# Changing a nanobody against a Flavobacteriaceae four helix bundle protein

The target is a four helix bundle protein from Flavobacteriaceae, possibly one domain of it: MPQIQRSAISIPANIAEGCAKYSQKDFVRFLQISLGSAYELESHIILCEDLNFISSDSAEPIIKNIQKLQQGIASLIKYNRTNH

The starting nanobody, numbered sequentially along its chain: QVQLQESGGGLVQAGGSLRLSCAASGRYFSSYDAGWFRQAPGKEREFVAAIDRIGISTNYADSVKGRFTISRDNAKNTVYLQMNSLKPEDTAVYYCAAFLWIGGEPYLSYWGQGTQVTVSS

Modelled complex:
Amino acid sequence: MPQIQRSAISIPANIAEGCAKYSQKDFVRFLQISLGSAYELESHIILCEDLNFISSDSAEPIIKNIQKLQQGIASLIKYNRTNH
Amino acid sequence: QVQLQESGGGLVQAGGSLRLSCAASGRYFSSYDAGWFRQAPGKEREFVAAIDRIGISTNYADSVKGRFTISRDNAKNTVYLQMNSLKPEDTAVYYCAAFLWIGGEPYLSYWGQGTQVTVSS
Repeated sequence: MPQIQRSAISIPANIAEGCAKYSQKDFVRFLQISLGSAYELESHIILCEDLNFISSDSAEPIIKNIQKLQQGIASLIKYNRTNH
Repeated sequence: QVQLQESGGGLVQAGGSLRLSCAASGRYFSSYDAGWFRQAPGKEREFVAAIDRIGISTNYADSVKGRFTISRDNAKNTVYLQMNSLKPEDTAVYYCAAFLWIGGEPYLSYWGQGTQVTVSS
């Protein structure tokens, strides 16, 4: 439990450090890491359904929400890859 | 869980173009990264192109870069390979593949039956 609490406290500090390093390439890299985490979460939900740990009725809305998050992150990556 | 079917192969003159399609059926195809591979007679299957599940990241083998373009339409559960400036060495059976990754390793992979592309000089 203490290690989980310390990890939760350190996440805002890491976000603040990322924001302080403003280059568009650094921001895109942060977004790509975030997209990869969302892909990994989606893969785990599909695995849980495949192994019958959760029902398809439970899995589908979770996957849809993760996909909306992925699409949002992808749109930000596309926007920030332009010269403007 | 996913079934893949390639189409669009055929015979074409060197310098010509073909567009391959990979139609998917089954659940969650939009959650899989996808790619194209090819195998010439007597050779091992080789990587051609890959695209991530939402279509923003692509990767190509050096031998096809600048000539081939991978794309996908998740609303149609379809992946495409646009092949331009074809050369005789592009002659192969082309396979569509879909991958579900966990921890950087493929947890599940599905493959199509392949479509023949023949480029004559």

All structures and binding effects here are computer predictions, not measurements.

## Round 1: I54M

Following I54M, the target is predicted to be bound about as well as by the starting design. In the binder's CDR2, Ile54 rests against target Leu35, Tyr39 and Gln70. Methionine keeps the last two and trades Leu35 for Gln71, apparently an even exchange between nonpolar side chains. The starting design remains the current lead.

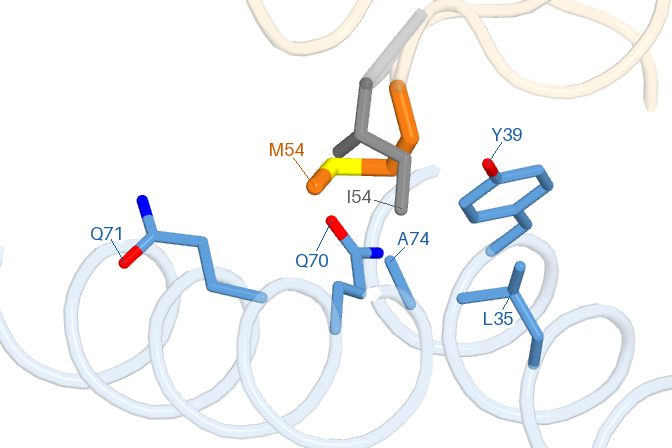
I54M beside target Leu35, Tyr39, Gln70, Gln71 and Ala74, with the old side chain gray, the new one orange and target residues blue. Here and below, any dashes link polar atoms that lie close in one sampled model; the text counts only contacts that most of the models share.

## Round 2: Y28R and I102H

With Y28R and I102H, predicted affinity improves. In CDR1, Tyr28 hydrogen-bonds to target Glu49. Arginine instead forms salt bridges with Glu49 and Glu60, while still lying against Ile46 and Ile63. In CDR3, histidine keeps isoleucine's packing with target His44 and Leu47, gives up Ser43 and adds a hydrogen bond to Glu40. Both changes offer partners to acidic groups, so either could be responsible. Both are carried forward.

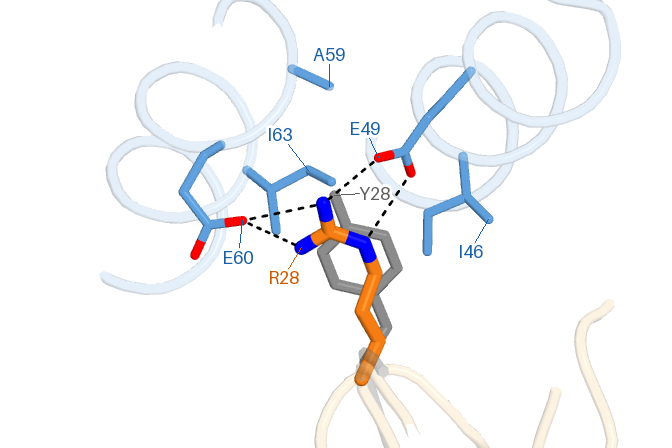
Y28R among target Ile46, Glu49, Ala59, Glu60 and Ile63.

## Round 3: R28G

Introduced into the current lead, R28G lowers predicted affinity. Glycine has no side chain to reach target Glu49 and Glu60 or to cover Ile46 and Ile63. Binder Ser30 and Trp101 also lose hydrogen bonds, to target Gln67 and Ser43 respectively. This single change suggests that arginine both supplies contacts and steadies the interface around it, and Arg28 stays.

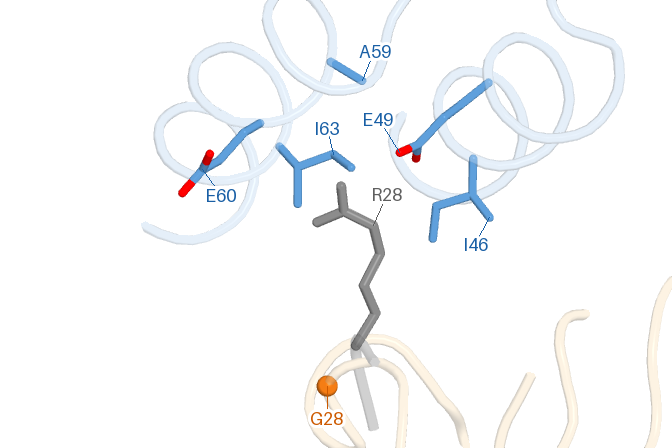
R28G near target Ile46, Glu49, Ala59, Glu60 and Ile63.

## Round 4: S30Q and L100K

The S30Q and L100K variant is expected to bind far less strongly. In the current lead, Ser30 of CDR1 hydrogen-bonds to target Gln67, and Leu100 of CDR3 sits against target Ser43 and Ile46. The variant cannot be placed reliably, so its contacts are unknown. Burying lysine's charge against Ile46 could be costly, but the changes are not tested separately. Neither is kept.

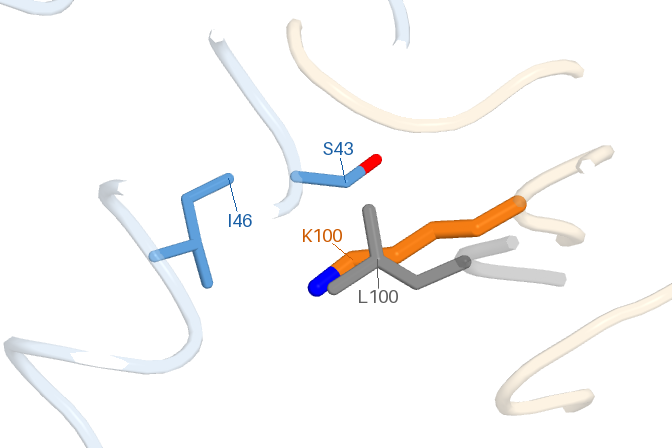
L100K beside target Ser43 and Ile46.

## Round 5: I54T and G103S

In the I54T and G103S variant, the predicted interaction is weakened. Thr54 touches the same target residues as isoleucine now does: Tyr39, Gln70, Gln71 and Ala74. In CDR3, Ser103 keeps glycine's backbone hydrogen bond to target Glu40 and adds another through its side chain. Apart from binder Ile56 losing touch with target Ile77, the contacts do little to explain the decline. Both changes are dropped.

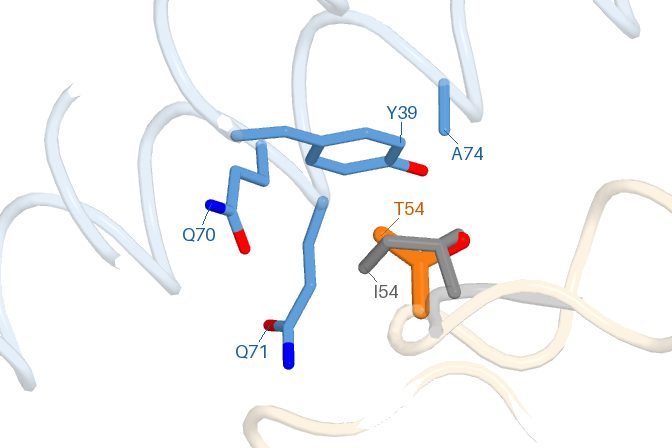
I54T with target Tyr39, Gln70, Gln71 and Ala74.

## Round 6: I54Q

Following I54Q, the target is predicted to be bound better than by the current lead. Glutamine preserves isoleucine's packing and adds a hydrogen bond to target Gln70, plus a backbone hydrogen bond with Tyr39. Nearby, binder Ile56 gains contacts with target Leu35 and Arg81, although Arg28 leaves target Ile46.

This site seems to reward length and polarity together: methionine has the reach without the amide, while threonine is polar but short. Gln54 is adopted.

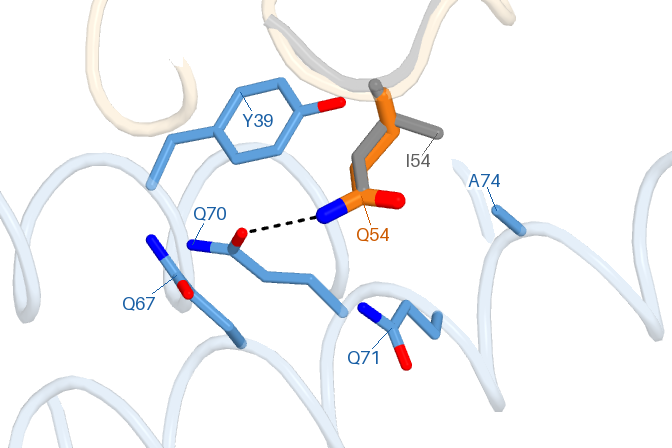
I54Q among target Tyr39, Gln67, Gln70, Gln71 and Ala74.

## Round 7: S31Q, D52P and L108Y

With S31Q, D52P and L108Y, predicted affinity falls sharply. In the current lead, Ser31 of CDR1 hydrogen-bonds to target Glu42 and Gln67, Asp52 of CDR2 hydrogen-bonds to target Tyr39, and Leu108 of CDR3 only grazes target Asp50. No dependable binding arrangement emerges for the variant. Glutamine might crowd serine's site, and proline cannot reproduce aspartate's side-chain bond, but the cause is unresolved. All three are discarded.

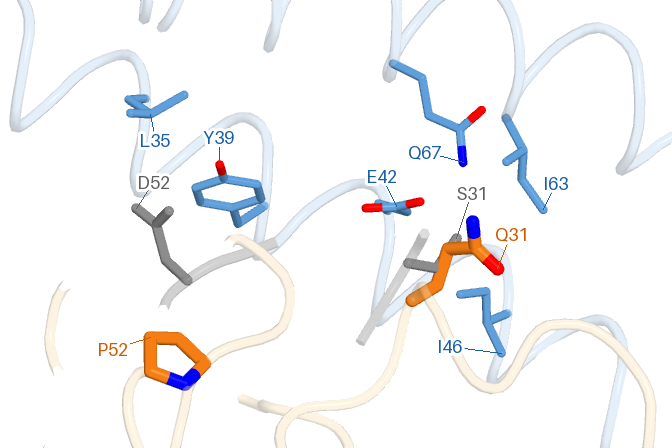
S31Q and D52P with target Leu35, Tyr39, Glu42, Ile46, Ile63 and Gln67.

## Round 8: S30Y and I56V

Introduced together, S30Y and I56V raise predicted affinity. Tyr30 lays its ring against target Gln67, replacing serine's hydrogen bond with a broader surface. In CDR2, the smaller Val56 gives up packing with target Lys78 but retains Leu35, Ala74, Ile77 and the backbone hydrogen bond with Arg81. Target Gln67 also switches a hydrogen bond from binder Ser31 to Gln54. A better fit around Gln67 is plausible, though valine may contribute too. Both join the current lead.

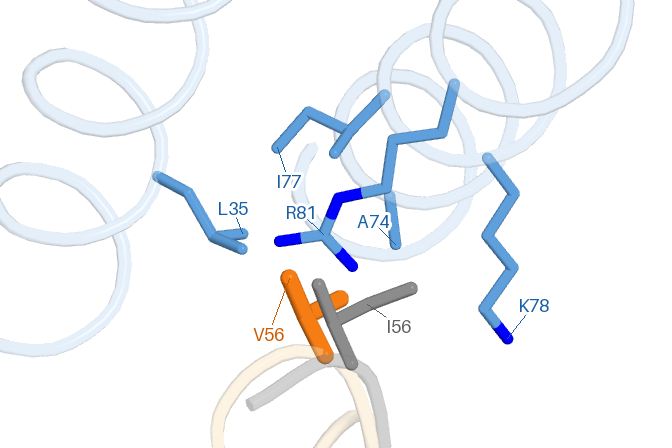
I56V beside target Leu35, Ala74, Ile77, Lys78 and Arg81.

## Round 9: Y30E, S31E and V56I

The Y30E, S31E and V56I variant probably binds much more weakly, according to the model, and its position on the target is uncertain. Isoleucine at 56 was accommodated in earlier leads, so suspicion falls on the glutamates. One removes the ring that lay against target Gln67. The other puts a negative charge where serine bonded to target Glu42, inviting repulsion. The current lead stands.

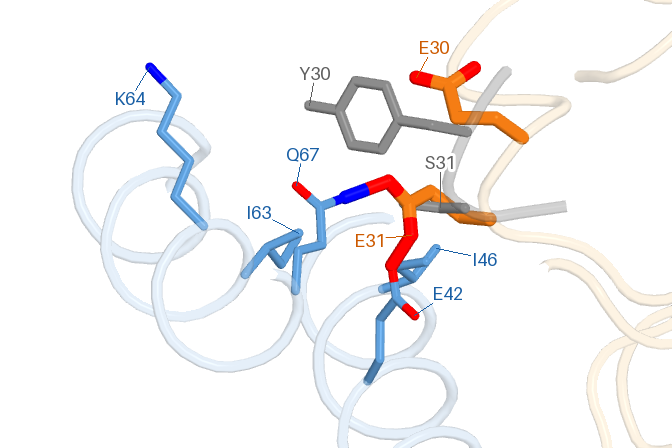
S31E and Y30E near target Glu42, Ile46, Ile63, Lys64 and Gln67.

## Round 10: W101V, Y107V and L108R

In the W101V, Y107V and L108R variant, the predicted interaction is strengthened. All three lie in CDR3. Val101 keeps tryptophan's backbone hydrogen bond to target Ser43, and Val107 keeps tyrosine's packing with target Leu47, so neither contact needs a ring. Arg108 forms a salt bridge with target Asp50, where leucine had no lasting contact.

Binder Leu100 also gains target Leu47, while His102 gains packing with target Ser43 and loses a hydrogen bond to His44. The salt bridge is an appealing explanation, but it is not isolated. All three changes are carried forward.

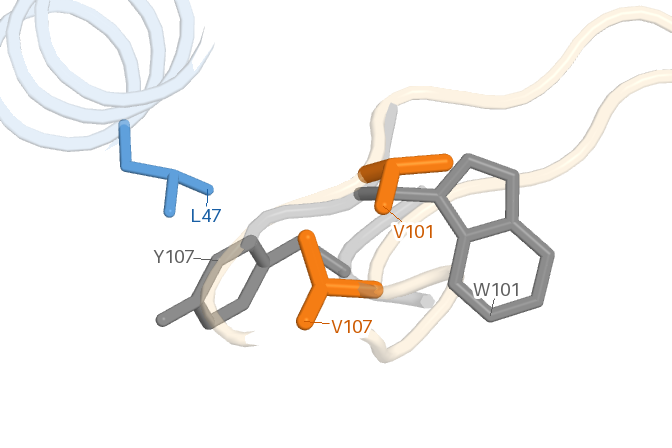
Y107V and W101V with target Leu47.

## Round 11: R27E and R28D

Following R27E and R28D, the target is predicted to be bound far worse than by the current lead. Both CDR1 arginines form salt bridges with target Glu49 and Glu60. After the charge reversal, Glu27 has no stable partner and Asp28 bonds to target Gln67 instead, while binder Tyr30 and Gln54 lose their hydrogen bonds to that glutamine. The acidic patch most likely repels the new side chains. The arginines stay.

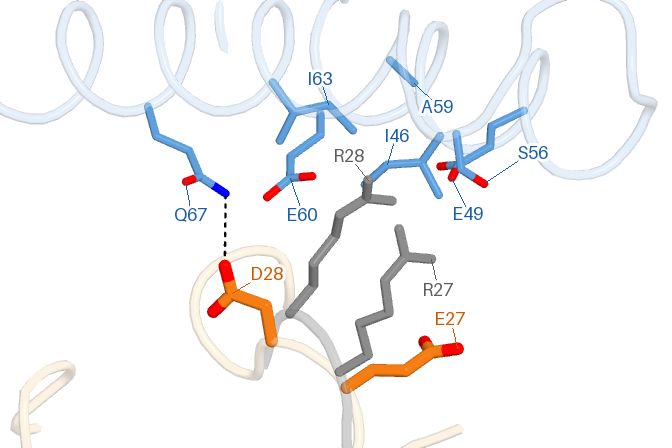
R28D and R27E with target Ile46, Glu49, Ser56, Ala59, Glu60, Ile63 and Gln67.

## Round 12: H102N and G103P

With H102N and G103P, predicted affinity drops steeply. In the current lead, His102 bonds to target Glu40 and nestles against Ser43, His44 and Leu47, while Gly103 bonds to Glu40 through its backbone. The variant has no trustworthy placement. Asparagine offers less packing surface, and proline restricts the loop and lacks a backbone NH to donate, so either could hurt. Neither is retained.

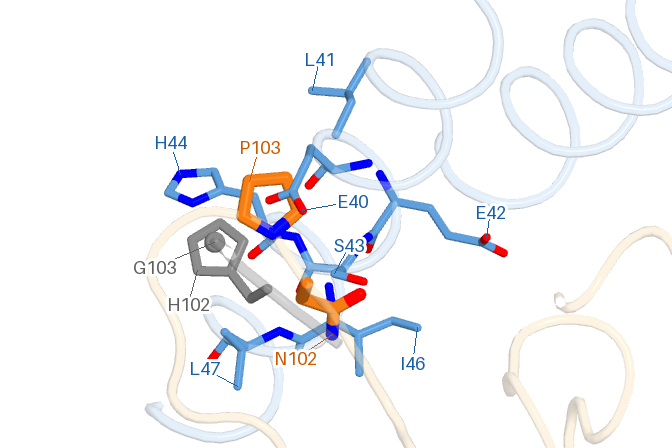
H102N and G103P, laid onto the earlier design's pose, with target Glu40, Leu41, Glu42, Ser43, His44, Ile46 and Leu47.

## Round 13: D52F and V107Q

Introduced into the binder, D52F and V107Q greatly reduce predicted affinity. Asp52 both touches and hydrogen-bonds to target Tyr39, whereas phenylalanine makes no consistent contact. Binder Gln54 also loses its bonds with target Tyr39 and Gln67. Gln107 still meets target Leu47, as valine does, which points tentatively to position 52 as the larger problem. The pair is set aside.

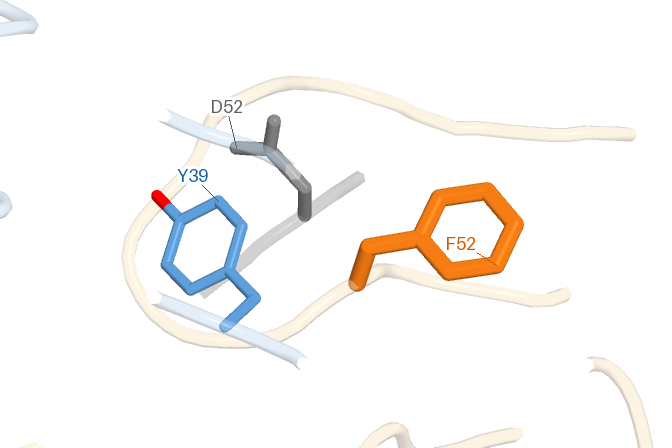
D52F beside target Tyr39.

## Round 14: S31N and R53Q

The S31N and R53Q variant is expected to bind far less strongly, and the model cannot settle on how it sits. In the current lead, Ser31 and CDR2's Arg53 converge on target Glu42, through a hydrogen bond and a salt bridge respectively. Arg53 also bonds to target Ser43 and the backbone of Tyr39. Neutral glutamine cannot supply the salt bridge, and asparagine may fit serine's space poorly. Neither change is kept.

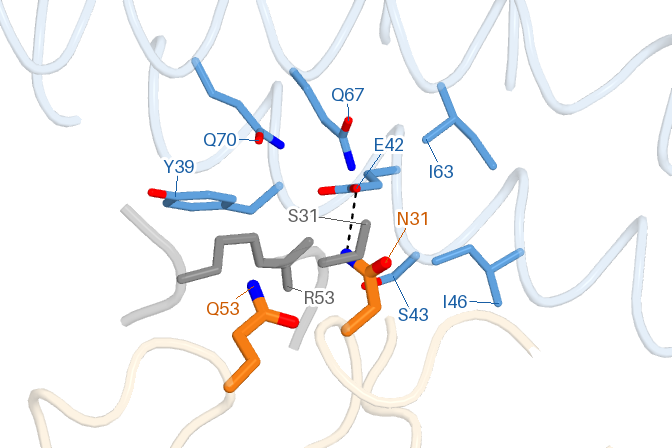
S31N and R53Q among target Tyr39, Glu42, Ser43, Ile46, Ile63, Gln67 and Gln70.

## Round 15: S31R, D52W and L100I

In the S31R, D52W and L100I variant, the predicted interaction is much weakened. The binder shifts on the target. Arg31 abandons serine's partner, target Glu42, for salt bridges with Glu49 and Glu60, which binder Arg28 loses. Trp52 merely brushes target Tyr39, without aspartate's hydrogen bond. Ile100 keeps leucine's contacts and adds target Asp50. The extra arginine thus seems to replace existing interactions rather than add to them. The current lead is unchanged.

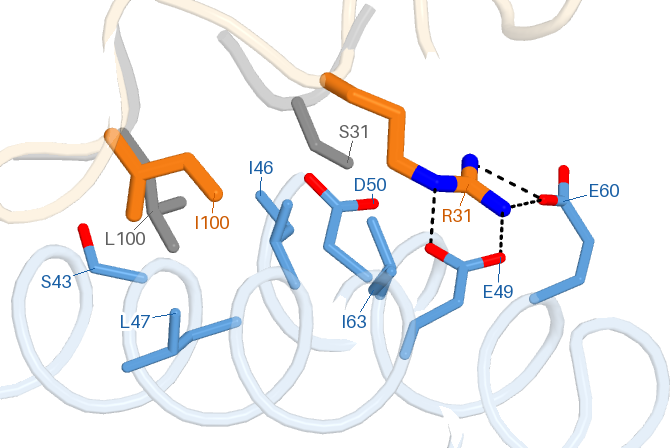
S31R and L100I, with the old binder laid onto the new pose, near target Ser43, Ile46, Leu47, Glu49, Asp50, Glu60 and Ile63.

## Round 16: G103S and G104A

Following G103S and G104A, the target is predicted to be bound about as well as by the current lead. Ser103 preserves the backbone hydrogen bond to target Glu40, and Ala104, like glycine, hardly reaches that residue. Small side chains appear tolerated in this part of CDR3, which hints that threonine was the liability in round 5. With no clear gain, the glycines stay.

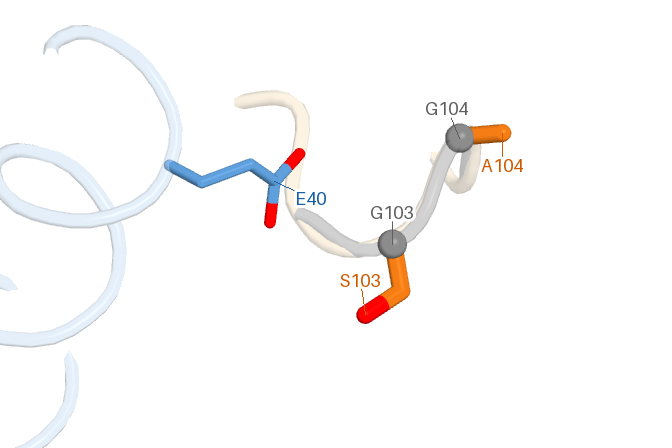
G103S and G104A near target Glu40.

## Round 17: R28Y, V101R and V107L

With R28Y, V101R and V107L, predicted affinity is greatly diminished. Tyr28 lies against target Ile46 and Ile63 and hydrogen-bonds to Glu49, but arginine's salt bridges are gone. Binder Tyr30 also loses contact with target Gln67. Arg101 keeps the backbone bond to target Ser43, and Leu107 keeps Leu47 while adding Ser43. Losing the charge at 28 fits rounds 3 and 11, though the other changes may share the blame. None is adopted.

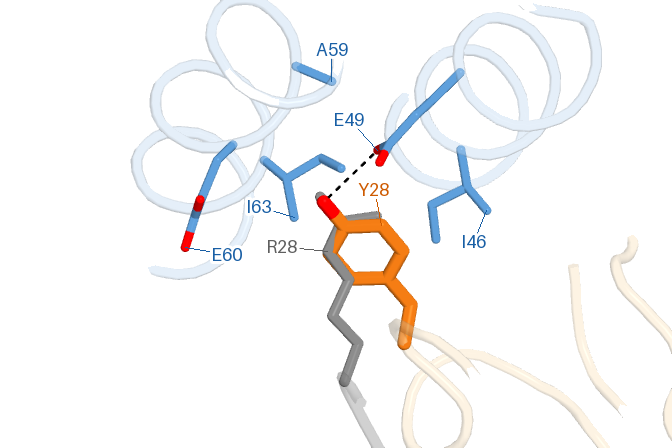
R28Y among target Ile46, Glu49, Ala59, Glu60 and Ile63.

## The best design and what the target wants

The best design comes from round 10 and carries Y28R, S30Y, I54Q, I56V, W101V, I102H, Y107V and L108R. It is predicted to bind far better than the start, with a confidently modelled interface.

Its sequence: QVQLQESGGGLVQAGGSLRLSCAASGRRFYSYDAGWFRQAPGKEREFVAAIDRQGVSTNYADSVKGRFTISRDNAKNTVYLQMNSLKPEDTAVYYCAAFLVHGGEPVRSYWGQGTQVTVSS

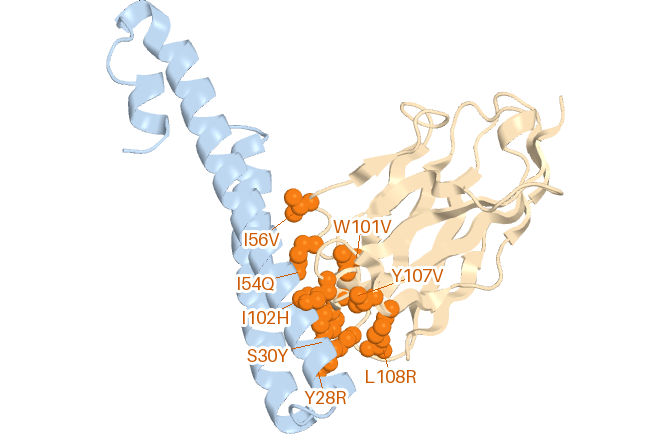
The final complex, with the target pale blue, the binder pale orange and side chains that differ from the start as orange spheres.

The predictions favor positive charge placed against the target's acidic residues: binder Arg27 and Arg28 at Glu49 and Glu60, Arg53 at Glu42, and Arg108 at Asp50. Polar partners complete the network, with binder Ser31 at target Glu42, Asp52 at Tyr39, His102 at Glu40, and a long amide, Gln54, reaching Gln67 and Gln70.

They also favor nonpolar packing from binder Val56 against target Leu35, Ala74 and Ile77, from Leu100 and Val107 around target Leu47, and from Tyr30 against target Gln67. Binder positions 101 and 103 bond through their backbones, and modest side chains suffice there.

The predictions disfavor removing Arg28, adding acidic residues to CDR1, enlarging Ser31, replacing Asp52 with a ring, and placing lysine at 100 or proline at 103. Only the first is supported by a change made alone, so the rest are inferences from combinations.